# Antibody replacements at the surface of a helix-turn-helix regulator

The target was a helix-turn-helix transcriptional regulator from Alphaproteobacteria, possibly a single domain of the full protein. Its binding site spanned helices, strands and loops, with nonpolar side chains lying among charged ones.

Target sequence: MSEAALDIAAGVALLRVLANPARLRIALLLLDGERPVGQIEAALSLRQPNLSQHLGELREAGLLVARREARAVFYQVAPGRPRQLLASLRHGLEGGPAVPPAAPPPVSAPRPPRRSAAAASFAVVSPGAG

Starting antibody Fv: VH: QVQLQQSGPRLVRPSQTLSLTCAISGDSRSSYIPYWNWIRQSPSRGLEWLGYTANFFGQRNDYAVSVKSRITVNPDTSRNQFTLQLNSVTPEDTALYYCARLDVRDMRYYWGQGTLVTVSS VL: QSALTQPASVSGSPGQSITISCTGTSSDIGRYNFVSWYQQHPDKAPKVLLYYISNRASGVSSRFSGSKSGNTASLTISGLQAEDQADYHCSSTGSNLRLVFGGGTKLTVL

Structure prediction before any mutation:
């Protein structure tokens, strides 16, 4: 609840970093796990030096984290809120159904799933029907 | 480089509030989001993460389940520092307390020097 | 326990190499590689040796190296010296940035 205050300017800045086809594709690819630069290049058909520039901009914006191992550089999506935002963005872009916030269901009387949206809407409970 | 200097009282009575401050100095790159952590160490529990605060689209806090009902971590960006408040302490809260700054660009933690806090009558 | 598992103690002779393990799960170490290692001498604060599996902190000797296989991260100390006698801790975090520590390993140099 108390985390609902939004920093709109920071949000706009983040969205501007993602408003690029290459950078968005990189960020979404890396949600699936850490990859070396060569695999990113191959998977997305992106070439140097533009790939390195995009990776740098994503890292500087706090969306990616990097490490070196031998001659390879590895990237993954930064932990915390950036990962949550990118996962939600991918979900929305893929056109899946909206995922409402989880709430604990009442323990009483689980119902069978309603297979059809048969729209047999239950009777509307009017406020005065208490 | 980045340096963290801790301050605060070393003796706190049971049921009172433990308050510590961590001041940050050194090179600061404002283009990324630091995470400001508190950690404590005791002989019986070892190293134990307590929580963090960060500014990512506003203040974001997360706390360890064991202390969540009693802890608050607050930034003071005007003074480049952050604080720990732990309410209703008992002698089991006696520990060395450390602040630590996380740089998420390479996942490196920078630690303060530690403050021994004793909770006793 | 959800903490990381380290051996309680390890020993070695001067000049030898030793390895300290830190075992987590496929949902933390196995997935994210956000592992740090710390050296702690008596009555001193922990000193960062390694972070992000294998990156050495500034000023740390190349005798210290880190690696990971599956869900287990490893700290290797080569050319063991008397001053390496200390407690060694590992830590890991994941996507939620909740930091978890191992129980620590006491290294004795014989």
């Amino acid at each position: 609840m108390s985390e609902a205050a939004l920093d709109i300017a920071a949000g706009v800045a983040l969205l501007r970093v993602l408003a690029n086809p290459a950078r968005l594709r990189i960020a979404l690819l890396l949600l699936d796990g850490e990859r070396p630069v060569g695999q990113i290049e191959a998977a997305l058909s992106l070439r140097q030096p533009n790939l390195s520039q995009h990776l740098g901009e994503l890292r500087e914006a706090g969306l990616l984290v990097a490490r070196r191992e031998a001659r390879a550089v590895f990237y993954q999506v930064a932990p915390g809120r950036p990962r949550q935002l990118l996962a939600s963005l991918r979900h929305g872009l893929e056109g899946g159904p909206a995922v409402p916030p989880a709430a604990p269901p009442p323990v009483s009387a689980p119902r069978p799933p309603r297979r059809s949206a048969a729209a047999a809407s239950f009777a509307v409970v009017s406020p005065g029907a208490g | 480089q980045v340096q963290l200097q801790q301050s605060g009282p070393r003796l706190v009575r049971p049921s009172q509030t433990l308050s510590l401050t961590c001041a940050i100095s050194g090179d600061s790159r404002s283009s990324y989001i630091p995470y400001w952590n508190w950690i404590r160490q005791s002989p019986s529990r070892g190293l134990e993460w307590l929580g963090y605060t960060a500014n990512f689209f506003g203040q974001r806090n997360d706390y360890a389940v064991s202390v969540k009902s009693r802890i608050t971590v607050n930034p003071d960006t005007s003074r480049n520092q952050f604080t720990l408040q732990l309410n209703s302490v008992t002698p089991e809260d006696t520990a060395l307390y450390y602040c630590a700054r996380l740089d998420v660009r390479d996942m490196r933690y920078y630690w303060g020097q530690g403050t021994l806090v004793t909770v006793s009558s | 326990q959800s903490a990381l598992t380290q051996p309680a103690s390890v020993s070695g002779s001067p000049g030898q190499s030793i390895t300290i393990s830190c075992t987590g799960t496929s949902s933390d170490i196995g997935r994210y590689n956000f592992v740090s290692w710390y050296q702690q001498h008596p009555d001193k604060a922990p000193k960062v040796l390694l972070y992000y599996i294998s990156n050495r902190a500034s000023g740390v000797s190349s005798r210290f190296s880190g690696s990971k296989s599956g869900n287990t991260a490893s700290l290797t100390i080569s050319g063991l010296q008397a001053e390496d006698q200390a407690d060694y801790h590992c830590s890991s975090t994941g996507s939620n940035l909740r930091l978890v520590f191992g129980g620590g390993t006491k290294l004795t140099v014989l």

All structures were computed, and binding changes came from a prediction model's assessment of each interface, not from measurement. HC and LC mark the antibody's heavy and light chains, each numbered sequentially rather than by an antibody convention.

## HC Arg60→Lys

HC Arg60, in CDR-H2, sat near the like charge of target Arg81. With lysine there, the candidate scored level with the starting design, which remained the running best. Lysine rested against Arg81 in a shifted pose, but kept the positive charge and presumably any repulsion.

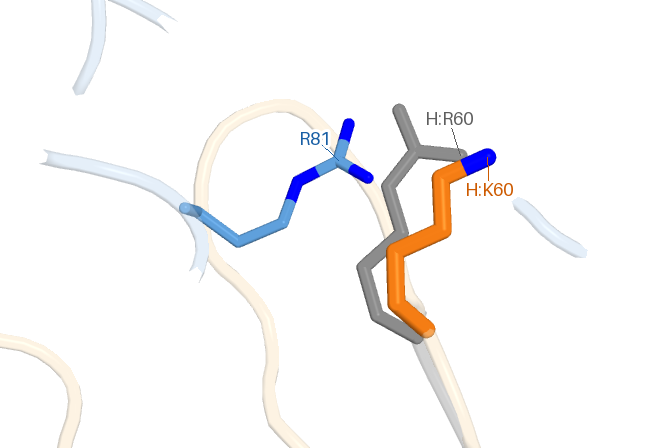
HC Arg60→Lys beside target Arg81, with the old side chain gray, the new one orange and the target blue. Here and below, any dashes link polar atoms that lie close in one sampled model; a bond that most other predictions lack is treated as absent in the text.

## LC Asn33→Tyr + LC Tyr52→Glu

LC Asn33, in CDR-L1, hydrogen-bonded to target Glu34. LC Tyr52, in CDR-L2, hydrogen-bonded to target Glu34 and Gln76 and lay across Val65, Ala66 and Arg67. The calculation disfavored the pair, and it was dropped. The model could not place this antibody reliably. Putting an acid near Glu34 while removing a ring from the strand may have been costly, although the bulkier residue at LC 33 could also have contributed.

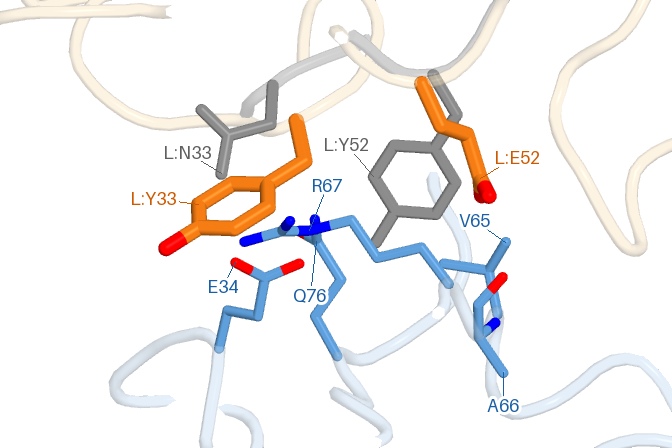
LC Asn33→Tyr + LC Tyr52→Glu overlaid on the earlier pose, with target Glu34, Val65, Arg67 and Gln76.

## LC Ile53→Leu

LC Ile53, in CDR-L2, had no consistent contact with the target. Leucine improved the modelled interface, and this candidate became the running best. The new side chain lay against target Arg67, and as the pose adjusted, LC Asn55 gained a hydrogen bond to the backbone of target Ala66. Moving the side-chain branch one carbon outward probably let the loop fit the strand more closely.

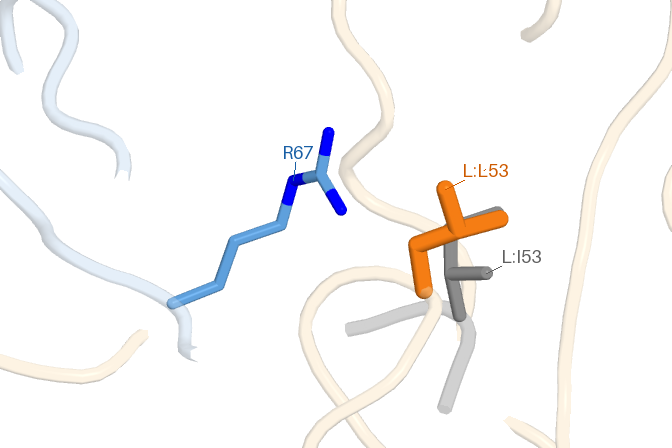
LC Ile53→Leu beside target Arg67.

## HC Asn55→Gly + HC Phe56→Asn

In CDR-H2, HC Asn55 grazed target Asp7, while HC Phe56 leaned on target Arg81 and Pro82. By the model, the candidate was about as likely to bind as the running best, and it was not kept. The pose moved, leaving glycine without a lasting contact and the new asparagine just reaching Asp7. The ring at HC 56 thus seemed dispensable, at least alongside glycine.

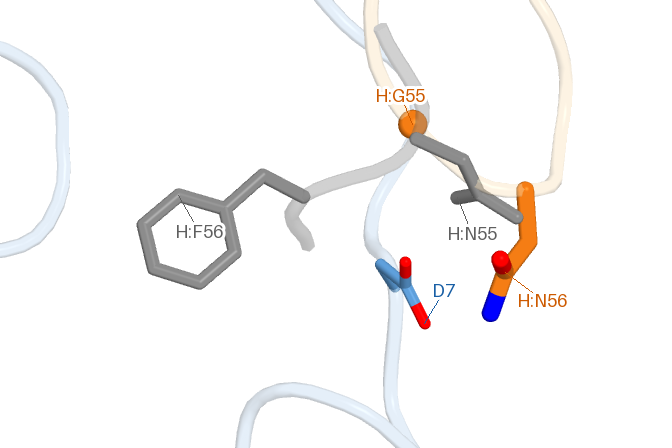
HC Asn55→Gly + HC Phe56→Asn near target Asp7.

## HC Arg29→Val + HC Tyr32→Arg

In CDR-H1, HC Arg29 made no persistent contact and HC Tyr32 only brushed target Glu60. Together the replacements were predicted to stabilize the complex, and both were carried forward. In the altered pose, HC Arg32 formed a salt bridge with target Asp7 and packed against Ala10. Valine had no regular partner, and HC Arg60 lost its packing against target Arg81. The new charge pair was a plausible cause, but neither replacement was tested alone.

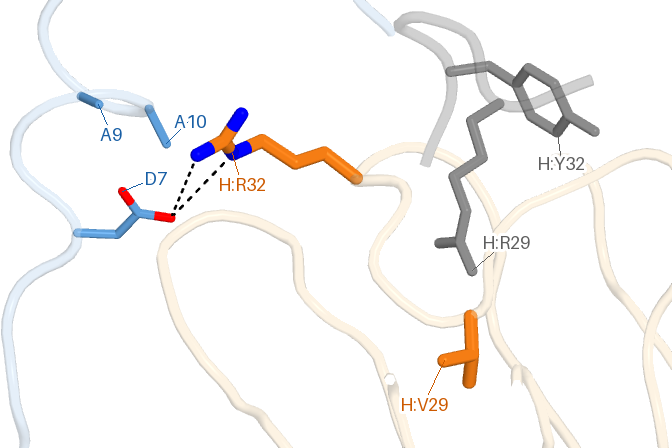
HC Arg29→Val + HC Tyr32→Arg with target Asp7, Ala9 and Ala10.

## HC Arg32→Tyr + HC Val104→Ile

HC Arg32 engaged target Asp7 and Ala10, while HC Val104, in CDR-H3, skimmed target Leu64, Val65 and Ala78. The calculation had no clear preference, so the running best stood. The restored tyrosine lightly touched target Ala61, and isoleucine stayed marginal, near target Gly62, Val65 and Ala78. Losing the salt bridge at no evident cost cast doubt on its importance: HC Val29 may have helped indirectly, or isoleucine may have compensated.

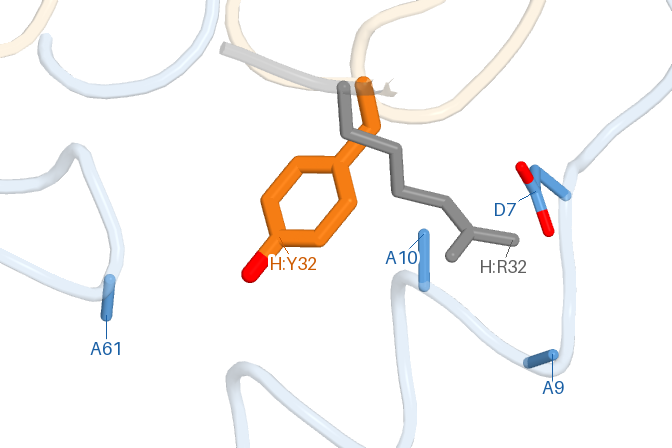
HC Arg32→Tyr with target Asp7, Ala9, Ala10 and Ala61.

## LC Phe34→Leu + LC Asn55→Gln

LC Phe34, in CDR-L1, covered target Val65, Gln76 and Pro79. LC Asn55, in CDR-L2, hydrogen-bonded to the target backbone at Ala66 and Arg68 and touched Arg67. The modelled interface neither improved nor deteriorated appreciably, and the pair was set aside. Leucine retained only Pro79, while glutamine packed against Arg67 and Arg68 and kept the Arg68 bond. LC Ser54 lost its hydrogen bonds, but HC Arg105 gained a backbone bond to target Ala66, perhaps offsetting the losses.

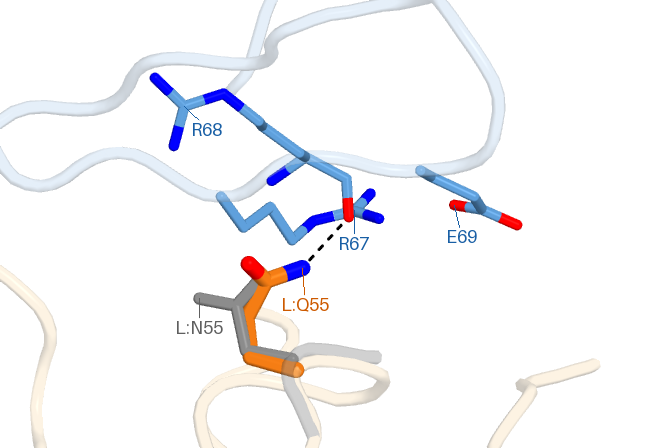
LC Asn55→Gln beside target Arg67, Arg68 and Glu69.

## HC Asp106→Ile + LC Tyr52→Asp

HC Asp106, in CDR-H3, made glancing contact with target Arg59 and Ala66. LC Tyr52 still bridged target Glu34, Gln76 and the Val65–Arg67 stretch. This candidate scored far below the running best and was discarded. No dependable pose emerged. Both candidates with an acid at LC 52 had now fared poorly, suggesting lost packing and repulsion from Glu34, though each carried a second replacement.

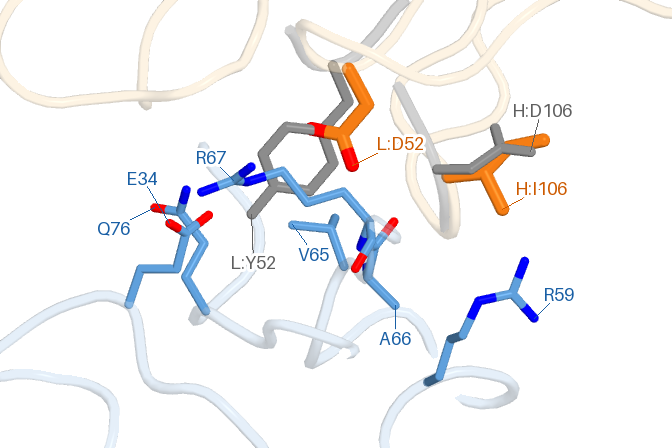
HC Asp106→Ile + LC Tyr52→Asp overlaid on the earlier pose, with target Glu34, Arg59, Val65–Arg67 and Gln76.

## LC Ser54→Glu

LC Ser54, in CDR-L2, hydrogen-bonded to target Arg67 and the backbone of Arg68. Glutamate made the antibody less likely to bind, by the model, so serine stayed. The acid formed a salt bridge with Arg67 but pressed against target Glu69 and gave up the Arg68 bond. Those costs probably outweighed both the bridge and a new backbone bond between HC Arg105 and target Ala66.

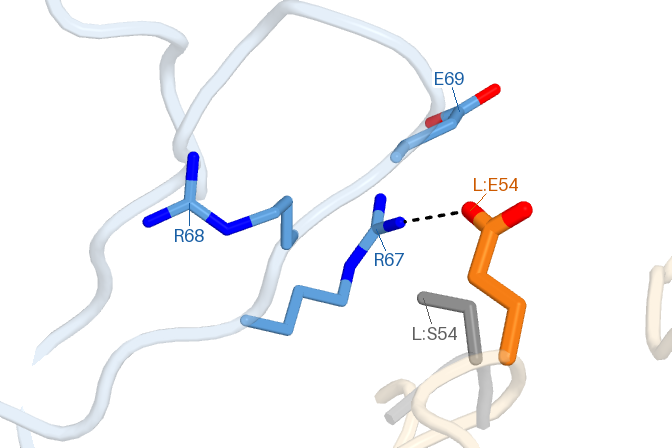
LC Ser54→Glu with target Arg67, Arg68 and Glu69.

## HC Phe57→Trp

HC Phe57, in CDR-H2, nestled among target Ala10, Leu14, Arg81 and Leu85. Tryptophan left predicted stability essentially unchanged and was not adopted. It exchanged Ala10 for target Leu63 and Pro82 and hydrogen-bonded through its backbone to Arg81, which HC Arg60 also touched again. This largely nonpolar patch apparently accommodated a bigger ring without rewarding it.

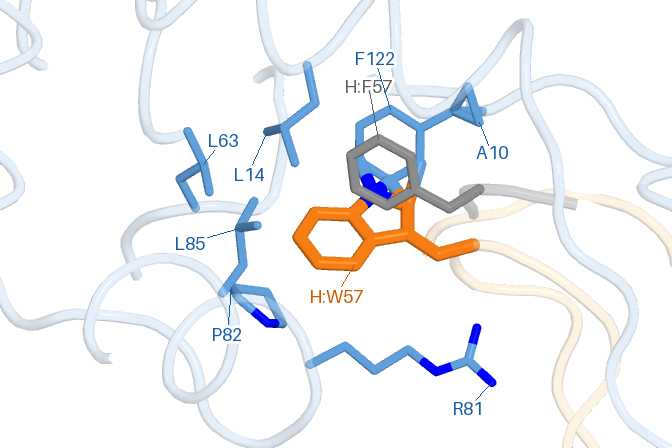
HC Phe57→Trp among target Ala10, Leu14, Leu63, Arg81, Pro82 and Leu85.

## HC Phe57→Lys

The same HC phenylalanine, seated against the target's helices, was next replaced with lysine. The calculation strongly disfavored this candidate, and phenylalanine was retained. The model found no convincing placement for the antibody. A positive charge would likely be expensive to bury beside target Leu14 and Leu85, especially with Arg81 nearby.

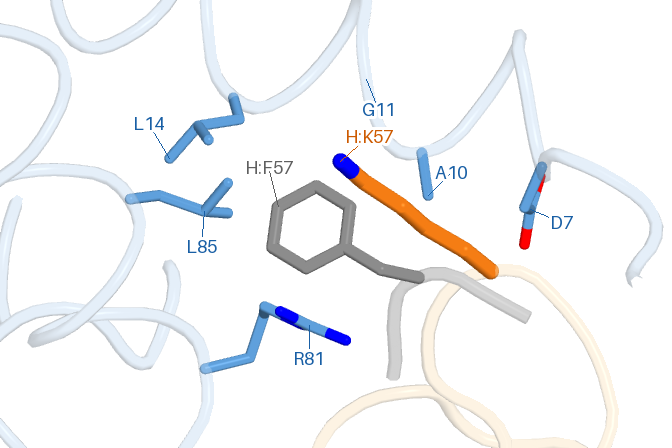
HC Phe57→Lys overlaid on the earlier pose, with target Ala10, Leu14, Arg81 and Leu85.

## LC Tyr32→Asp

LC Tyr32, in CDR-L1, lay against target Arg83 and hydrogen-bonded through its backbone to target Gln76. Aspartate scored on a par with the running best and was not carried forward. A salt bridge to Arg83 replaced the earlier contacts, apparently an even trade.

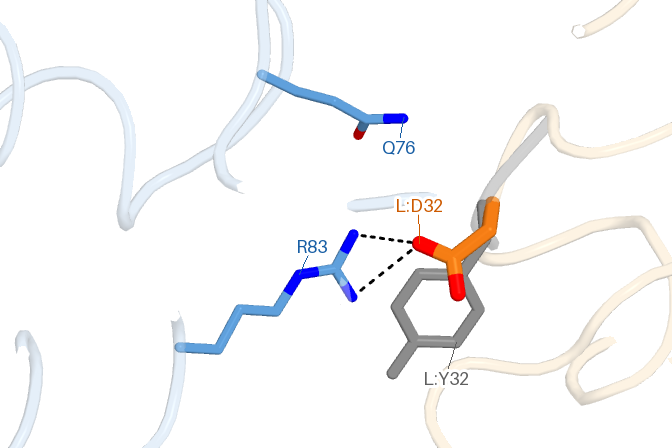
LC Tyr32→Asp with target Gln76 and Arg83.

## HC Ile33→Leu + HC Phe56→Met

HC Ile33, in CDR-H1, sat at the fringe of target Glu60, Ala61 and Gly62, and HC Phe56 rested on target Pro82. Favored by the calculation, this candidate became the running best. With a shift in pose, leucine settled against Gly62 while methionine preserved the Pro82 contact. Leucine may have used the space beside glycine more fully, or flexible methionine may have eased the fit; their contributions were not separated.

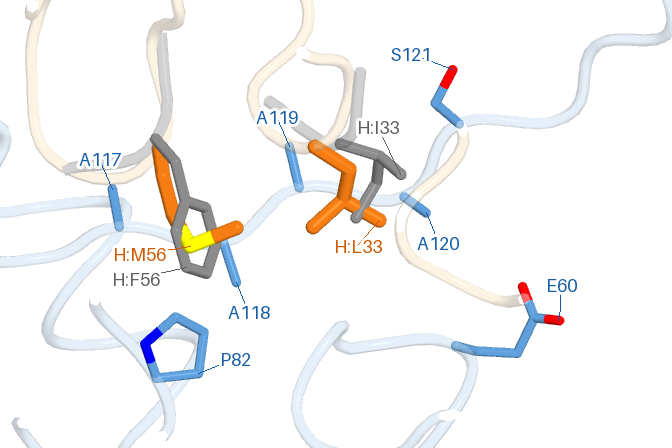
HC Ile33→Leu + HC Phe56→Met with target Glu60, Pro82 and Ala117–Ser121.

## LC Gly94→Ala

LC Gly94, in CDR-L3, only just reached target Pro79. The modelled interface held about steady with alanine, and glycine was kept. Although the pose moved, the contact remained faint, so the added methyl group seemed to find little to engage.

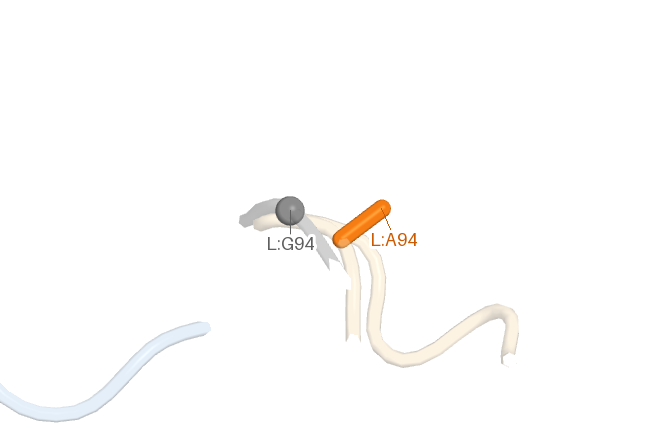
LC Gly94→Ala, with no target residue close enough to be drawn.

## The combined replacements and what the target favored

The overall best design carried HC Arg29→Val + HC Tyr32→Arg + HC Ile33→Leu + HC Phe56→Met + LC Ile53→Leu. It scored far above the starting design, and its interface was predicted with moderate confidence.

Final antibody Fv: VH: QVQLQQSGPRLVRPSQTLSLTCAISGDSVSSRLPYWNWIRQSPSRGLEWLGYTANMFGQRNDYAVSVKSRITVNPDTSRNQFTLQLNSVTPEDTALYYCARLDVRDMRYYWGQGTLVTVSS VL: QSALTQPASVSGSPGQSITISCTGTSSDIGRYNFVSWYQQHPDKAPKVLLYYLSNRASGVSSRFSGSKSGNTASLTISGLQAEDQADYHCSSTGSNLRLVFGGGTKLTVL

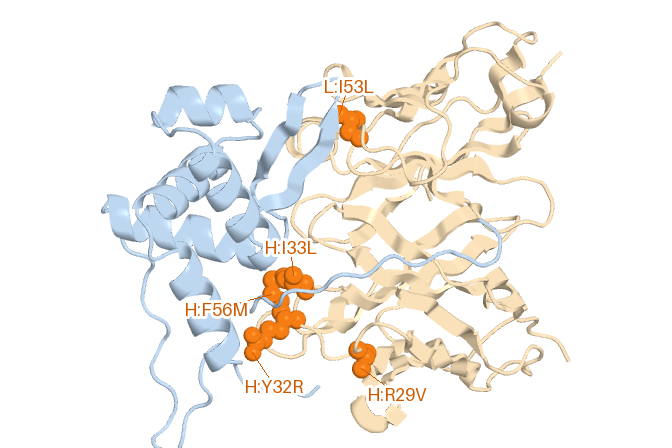
The final complex, with the target pale blue, the antibody pale orange and the replaced side chains as orange spheres.

On the target's helices, the predictions favored an aromatic residue at HC 57, against Ala10, Leu14 and Arg81. They also favored HC Leu33 paired with Met56, and HC Val29 paired with Arg32, although the salt bridge to target Asp7 was absent from the final model.

Along the target's strands, they favored LC Tyr52 for combined packing and hydrogen bonding, LC Leu53 against target Arg67, and neutral polar residues at LC 54 and 55 to meet the backbone. LC Phe34, LC Leu97 and HC Met107 gave nonpolar cover to target Pro79, and HC Arg105 paired with target Glu60; of these four antibody positions, only LC 34 was varied.

The predictions argued against lysine at HC 57, glutamate at LC 54 and, less directly, acids at LC 52. Each would put a charge near a like charge on the target while sacrificing packing or hydrogen bonds.